# Nanobody substitutions against the African cassava mosaic virus Rep endonuclease domain

A phenylalanine on a helix, near a loop bearing a valine and a proline, was the most distinctive residue of this site. The target was the endonuclease domain of the replication-associated protein (Rep) of African cassava mosaic virus, and the binder was a 122-residue nanobody. All structures and binding outcomes here were computed, not measured.

Target sequence: RIQAKNVFLTYPKCSIPKEHLLSFIQTLSLQSNPKFIKICRELHQNGEPHLHALIQFEGKITITNNRLFDCVHPSCSTSFHPNIQGAKSSSDVKSYLDKDGDTVEWGQF

Starting binder: QVQLQESGGGLVQPGGSLRLSCAASGFTSIPLFMYWVRQAPGEGREWVSVIYVKNGSTYYADSVKGRFTIARDNVKNTLYLLMDSLKSDDTAVYYCAAISQDPDTHYLERHWGQGTQVTVSS

Backbone model:
Amino acid sequence: RIQAKNVFLTYPKCSIPKEHLLSFIQTLSLQSNPKFIKICRELHQNGEPHLHALIQFEGKITITNNRLFDCVHPSCSTSFHPNIQGAKSSSDVKSYLDKDGDTVEWGQF
Amino acid sequence: QVQLQESGGGLVQPGGSLRLSCAASGFTSIPLFMYWVRQAPGEGREWVSVIYVKNGSTYYADSVKGRFTIARDNVKNTLYLLMDSLKSDDTAVYYCAAISQDPDTHYLERHWGQGTQVTVSS
């Protein structure tokens, strides 16, 4: 169970385009609306893509369903399950996501 | 009971055009996104195109980009795939699909149509 205003998602070995994940998050029905979303695509040394997402909500949300952010790949029927973490400092996470420069943002930080 | 019913498939010459339709009914909540996949004989399923219902975003597989257009009529609750410049490689059964989120549990549900055959042959 997670209670947080800021949520950090990690999708390992995930080939979903970052723009698709951004659209997906915006369509979800949650207890509070997202205020800011930032997604980073990271390639590991073996070429495996990973996605990281920071979501800042207008208010605190409670996450009890660990499948809440599961996302289906737009090119096939594969579903990707993220690790979900609460983040107390969204500015440290936001700066971390900029390290590779392969990012997309929505909203007002 | 959610139902997706495809129509508009058929036999067409190379370079021709078709419009596929997918009539949707029985949704208790608006789907998050709707999409098309296809399956050619002896092949796995290939995603073709997706539309996100709330914000209208669309995405296409590289193999169809510039030739196919996905669209949705919110009033009729119907998904379309406009296919132009058809090639023999486009021959497949085309399936409509939708993903919805239960507003109480937040679980995602996937719904499939039964498919419509598209054959591109001279």

Numbering ran sequentially along each chain, not by an antibody scheme. Each variant made substitutions in the best binder so far, called the baseline, and was compared with it.

## Q101L/H106A/Y107L

Q101L/H106A/Y107L in the binder: predicted to be as poor as the baseline. The starting design had no reliable placement on the target, and making these CDR3 positions aliphatic did not supply one.

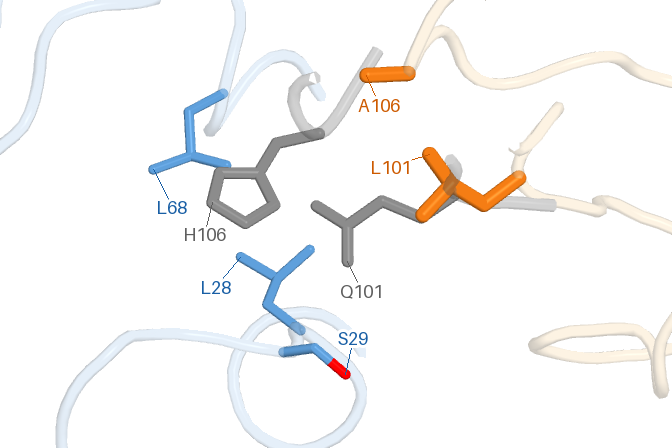
H106A and Q101L near target L28, S29 and L68, with old side chains gray, new ones orange and target residues blue. Throughout, dashed lines are the polar contacts of just the one model drawn; the description keeps to bonds found in a majority of the models.

## Y52S/Y59K/H106T

A quick pass on Y52S/Y59K/H106T predicted no change in binding. Replacing aromatic rings in CDR2 and CDR3 with polar or charged groups left the binder's position uncertain.

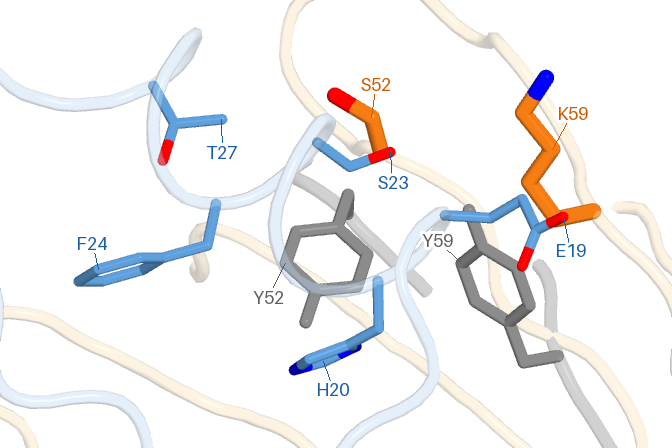
Y52S and Y59K with target E19, H20, S23, F24 and T27.

## Y52H/S57T/Q101H

The Y52H/S57T/Q101H variant brought no predicted gain or loss. These milder exchanges also yielded no trustworthy contacts to interpret.

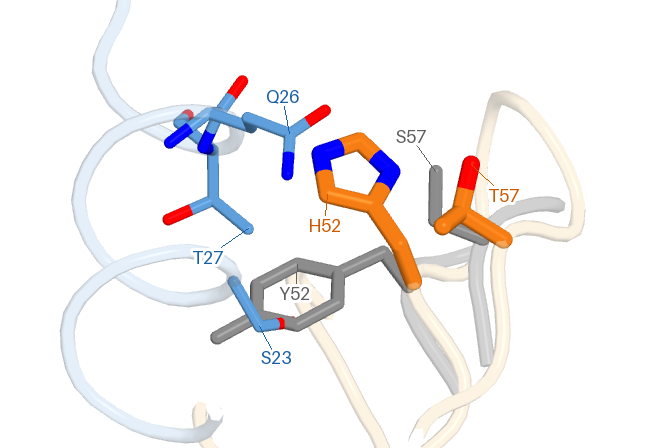
Y52H and S57T with target S23, Q26 and T27, the old binder overlaid on the new pose.

## Y59L/L108M/R110W

Y59L/L108M/R110W in the binder: expected to be on par with the baseline. Even with a large hydrophobic ring replacing a CDR3 charge, no definite binding mode emerged.

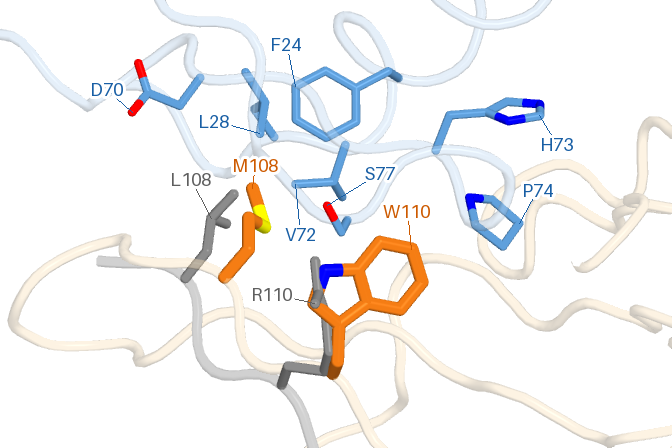
R110W and L108M with target F24, L28, V72, P74 and S77.

## L32Q/Y52H/Q101Y

L32Q/Y52H/Q101Y seemed binding-neutral in the prediction. A substitution in each CDR left the complex unresolved, and the starting design remained the baseline.

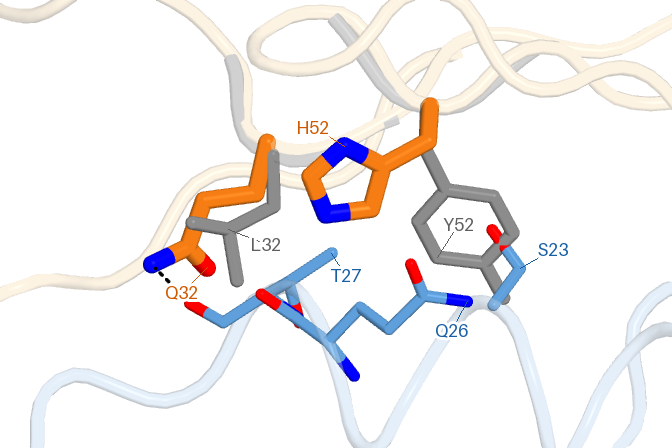
Y52H and L32Q with target S23, Q26 and T27, the old binder overlaid on the new pose.

## L32I/F33V/H106Y

The L32I/F33V/H106Y variant was a keeper, predicted to bind far better, and became the baseline. The binder now settled into a defined position. Its I32 lay against target T27 and made a backbone hydrogen bond to it, V33 grazed target F24 and T27, and Y106 rested on target S29 and L68. Shrinking residue 33 may have let the target helix approach, although no substitution was tested alone.

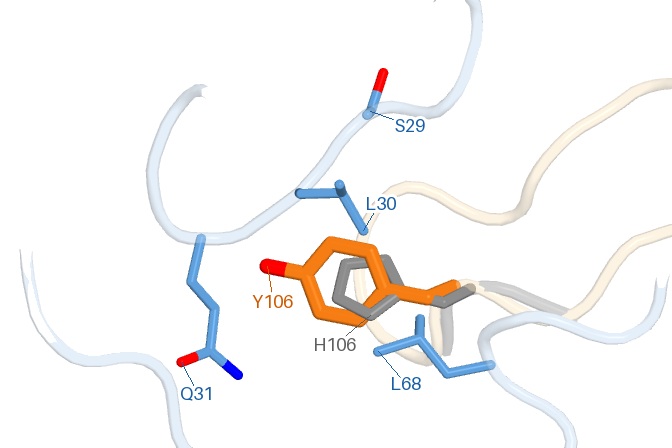
H106Y with target S29, L30, Q31 and L68.

## K54Q/Y59Q/I99V

K54Q/Y59Q/I99V in the binder: predicted to be far poorer than the baseline, and discarded. Binder Y59 had lain along target E19, H20 and S23, hydrogen bonding to S23 and the E19 backbone. Binder K54 had made a backbone hydrogen bond to target T27, and I99 had touched target V72. Afterwards the binder could not be reliably placed, perhaps because glutamine lacked tyrosine's broad ring.

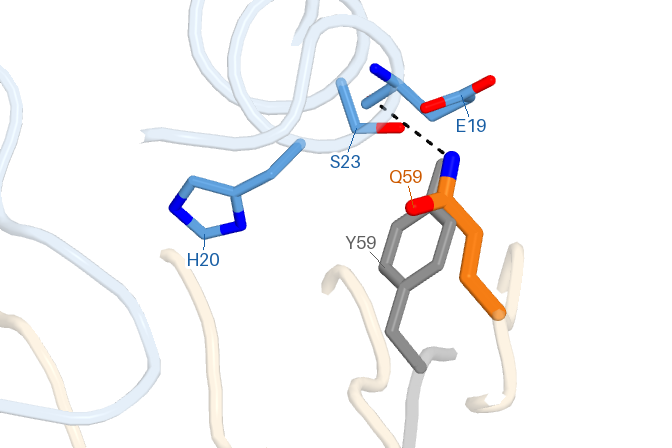
Y59Q with target E19, H20 and S23.

## N55Q/Y59S/Q101Y

A quick pass on N55Q/Y59S/Q101Y predicted a large loss of binding. In the baseline, binder N55 had hydrogen bonded to target Q26, and Q101 to the backbone of target S29. The variant had no dependable pose. Serine was probably too short to span the helix as Y59 had, though the other substitutions could also have hurt.

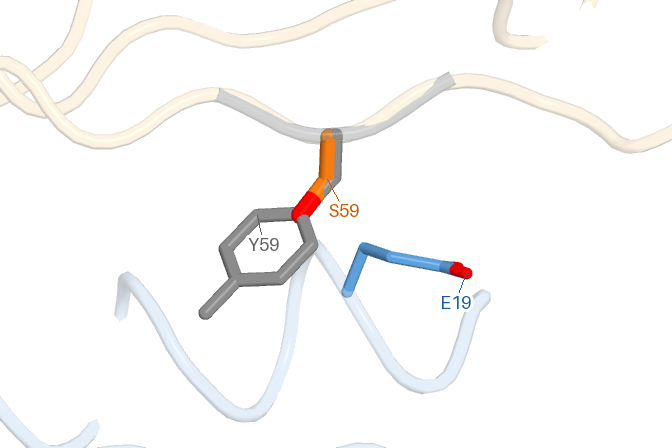
Y59S with target E19, the old binder overlaid on the new pose.

## Y35L/V53Y/Y59N

The Y35L/V53Y/Y59N variant was dropped, with far worse computed binding. Binder Y35 had leaned on target P74, and V53 had made a backbone hydrogen bond to target T27. Removing the rings at 35 and 59 while adding bulk at 53 left no credible arrangement, and the effects could not be separated.

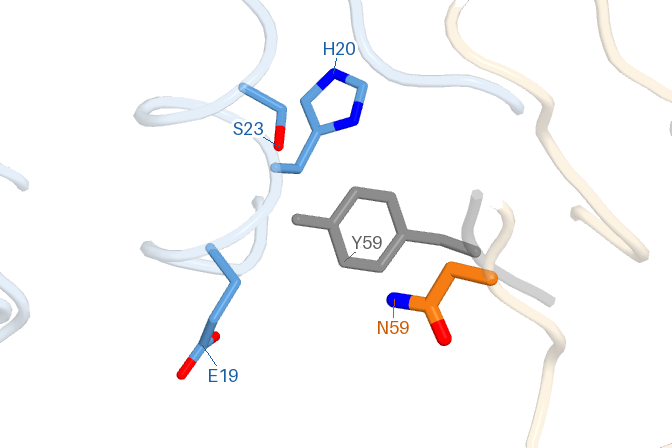
Y59N with target E19, H20 and S23.

## I32N/Y59N/L108E

I32N/Y59N/L108E in the binder: expected to be far poorer, so the baseline stood. The binder's position again became uncertain. Its L108 had nestled against target F24, L28 and V72, a hydrophobic patch probably ill suited to glutamate. The variant also gave up I32, beside target T27, and shared the loss of Y59 with the preceding three.

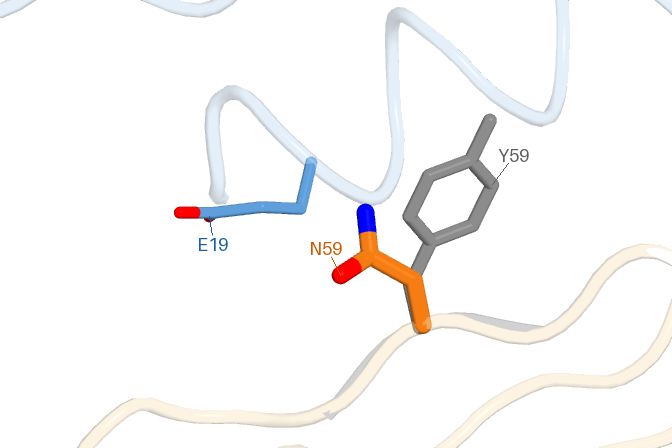
Y59N with target E19, the old binder overlaid on the new pose.

## S57T/Q101R/Y107D

S57T/Q101R/Y107D seemed to hurt predicted binding badly and was not kept. Binder D107 formed a salt bridge with target R67, replacing tyrosine's contacts with N65 and R67. Binder residue 101 moved its hydrogen bonding from the backbone of target S29 to that of L68 and D70. However, T57 lost serine's hydrogen bond to target S23, and binder I32, V53 and K54 lost their backbone bonds to target T27. Losses along the helix plausibly outweighed gains on the loop.

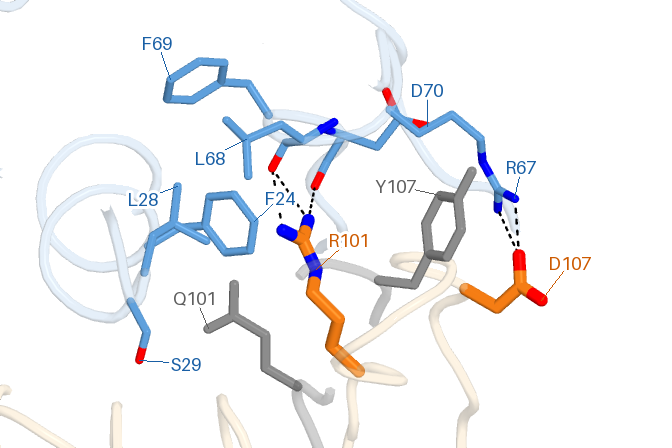
Q101R and Y107D with target S29, R67, L68 and D70.

## I32L/Y106G/Y107D

The I32L/Y106G/Y107D variant showed no clear gain or loss in modelled binding, leaving the baseline unchanged. Binder L32 reached target F24 and L28 while keeping its backbone bond to T27, and D107 paired with target R67. G106 only brushed target N65 and R67, giving up tyrosine's contacts with S29 and L68, and binder Q101 also let go of S29. The changes may have cancelled out.

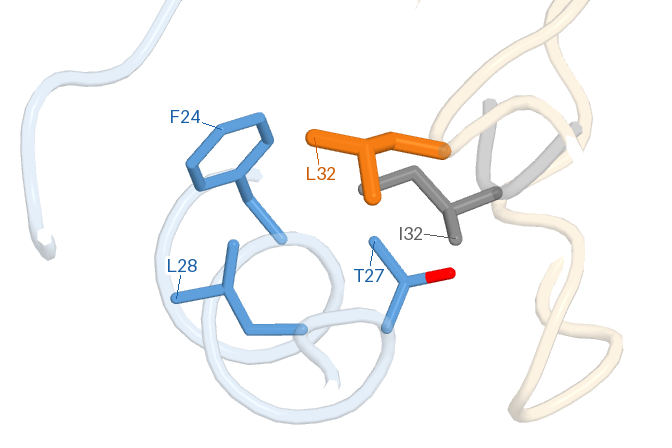
I32L with target F24, T27 and L28.

## I32L/Q101R/Y106H

I32L/Q101R/Y106H in the binder: predicted to be slightly better, and adopted as the baseline. L32 again met target F24 and L28. R101 left target S29 to lie against L68 and hydrogen bond to its backbone, while H106 contacted target N65, R67 and L68. Binder Y52 gained a hydrogen bond to target H20.

Positions 32 and 106 had now reverted to their starting residues, which suggested, without proving it, that F33V mattered in the earlier large gain.

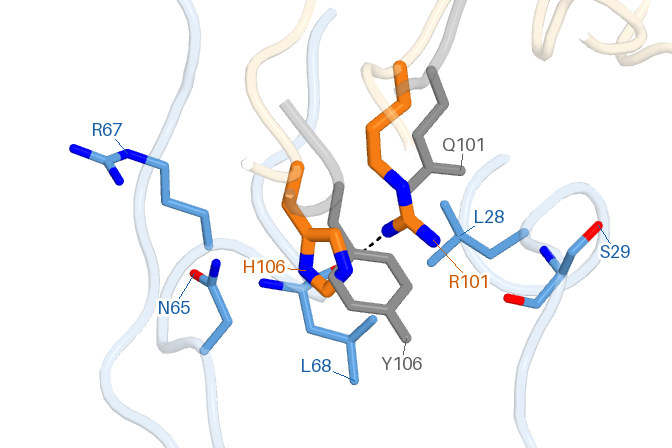
Y106H and Q101R with target S29, N65, R67 and L68, the old binder overlaid on the new pose.

## V33L/V53I/N55T

A quick pass on V33L/V53I/N55T predicted about the same binding, and it was not carried forward. Binder L33 touched target P74 as well as F24, I53 kept the backbone bond to target T27, and T55 stayed against target Q26. Binder R101 gained a hydrogen bond to the target D70 backbone, possibly offset by S57 losing its bond to target S23.

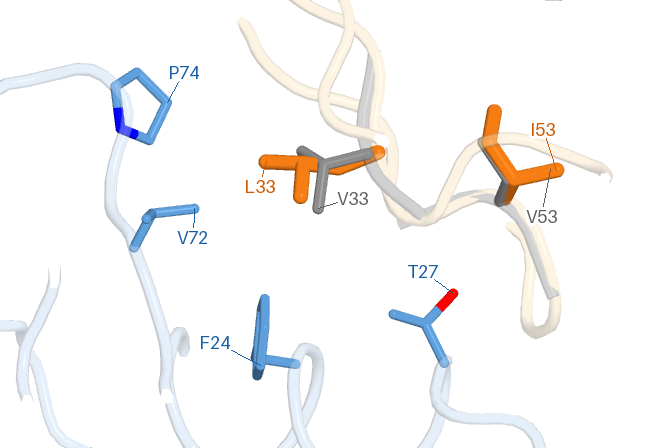
V33L and V53I with target F24, T27, V72 and P74.

## L32H/Y52S/Y107W

The L32H/Y52S/Y107W variant was dropped for worse predicted binding. Binder Y52 had covered target H20, S23, F24 and T27, whereas serine reached only S23. H32 hydrogen bonded to target T27 but lost L28, and W107 still lay against target R67. The binder shifted, separating its framework W47 from target H73 and S75, and its V50 from target P74. Losing the ring at 52 was a plausible cause, though not an isolated one.

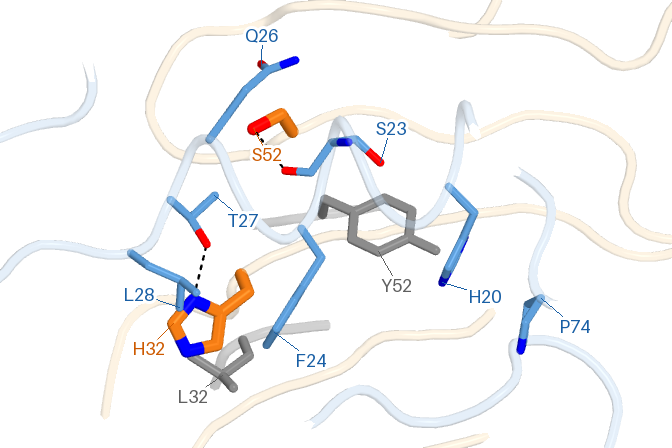
Y52S and L32H with target H20, S23, F24, T27 and L28.

## V53I/N55P/I99V

V53I/N55P/I99V in the binder: computed to be slightly better, and taken as the baseline. P55 touched target T27 in addition to Q26, I53 preserved the backbone bond to T27, and V99 remained against target V72. Binder R110 gained contact with V72 and a hydrogen bond to the target T78 backbone, and R101 bonded to the target R67 backbone, although L32 lost target F24. Proline may have stiffened CDR2, and the smaller valine may have made room for R110.

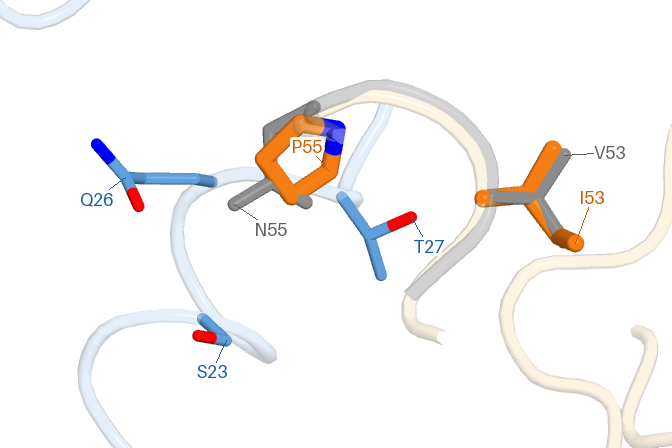
N55P and V53I with target S23, Q26 and T27.

## Y35A/P55Y/R110S

Y35A/P55Y/R110S seemed to hurt modelled binding severely and was rejected. Binder R110 had lain against target V72 and S77 and hydrogen bonded to the backbone of H73, C76 and T78; serine made no lasting contact. A35 still touched target P74, but Y55 kept only target Q26, and binder L32 lost target T27 and L28. The binder's hold probably loosened on both loop and helix.

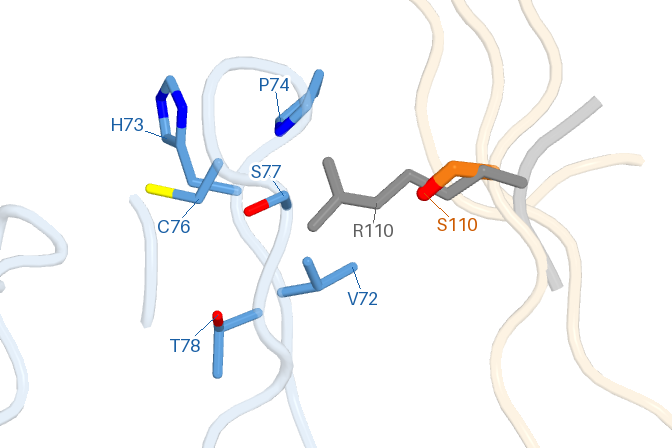
R110S with target V72, H73, C76, S77 and T78.

## The resulting design and what the target favored

The best design overall came from the V53I/N55P/I99V variant. It differed from the start by F33V/V53I/N55P/I99V/Q101R and was predicted to bind far better, with a confidently modelled interface.

Final binder: QVQLQESGGGLVQPGGSLRLSCAASGFTSIPLVMYWVRQAPGEGREWVSVIYIKPGSTYYADSVKGRFTIARDNVKNTLYLLMDSLKSDDTAVYYCAAVSRDPDTHYLERHWGQGTQVTVSS

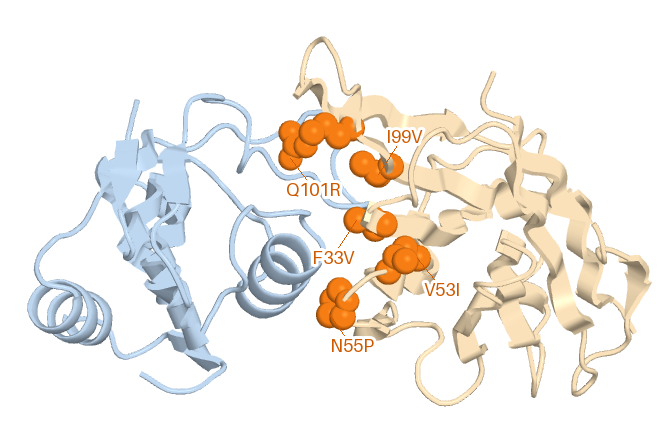
The whole final complex, with the target pale blue, the binder pale orange and side chains that differ from the start as orange spheres.

Along the target helix, the predictions favored tyrosines at binder 52 and 59, combining broad rings with hydrogen bonds, and a small hydroxyl at 57 facing target S23. They also favored backbone hydrogen bonds from binder 32, 53 and 54 to target T27, with proline accepted at 55. Around target F24, L28 and V72, they preferred modest aliphatic side chains at binder 32, 33, 99 and 108. On the target loops, they favored arginines at binder 101 and 110, long enough to donate hydrogen bonds to the backbone, with binder Y35, W47 and V50 surrounding target P74.

Because substitutions came in groups, the things to avoid were inferences: phenylalanine at binder 33, loss of the rings at 52 or 59, a charge at 108, a short side chain at 110, and any new loop contact that came at the cost of the backbone bonds to target T27.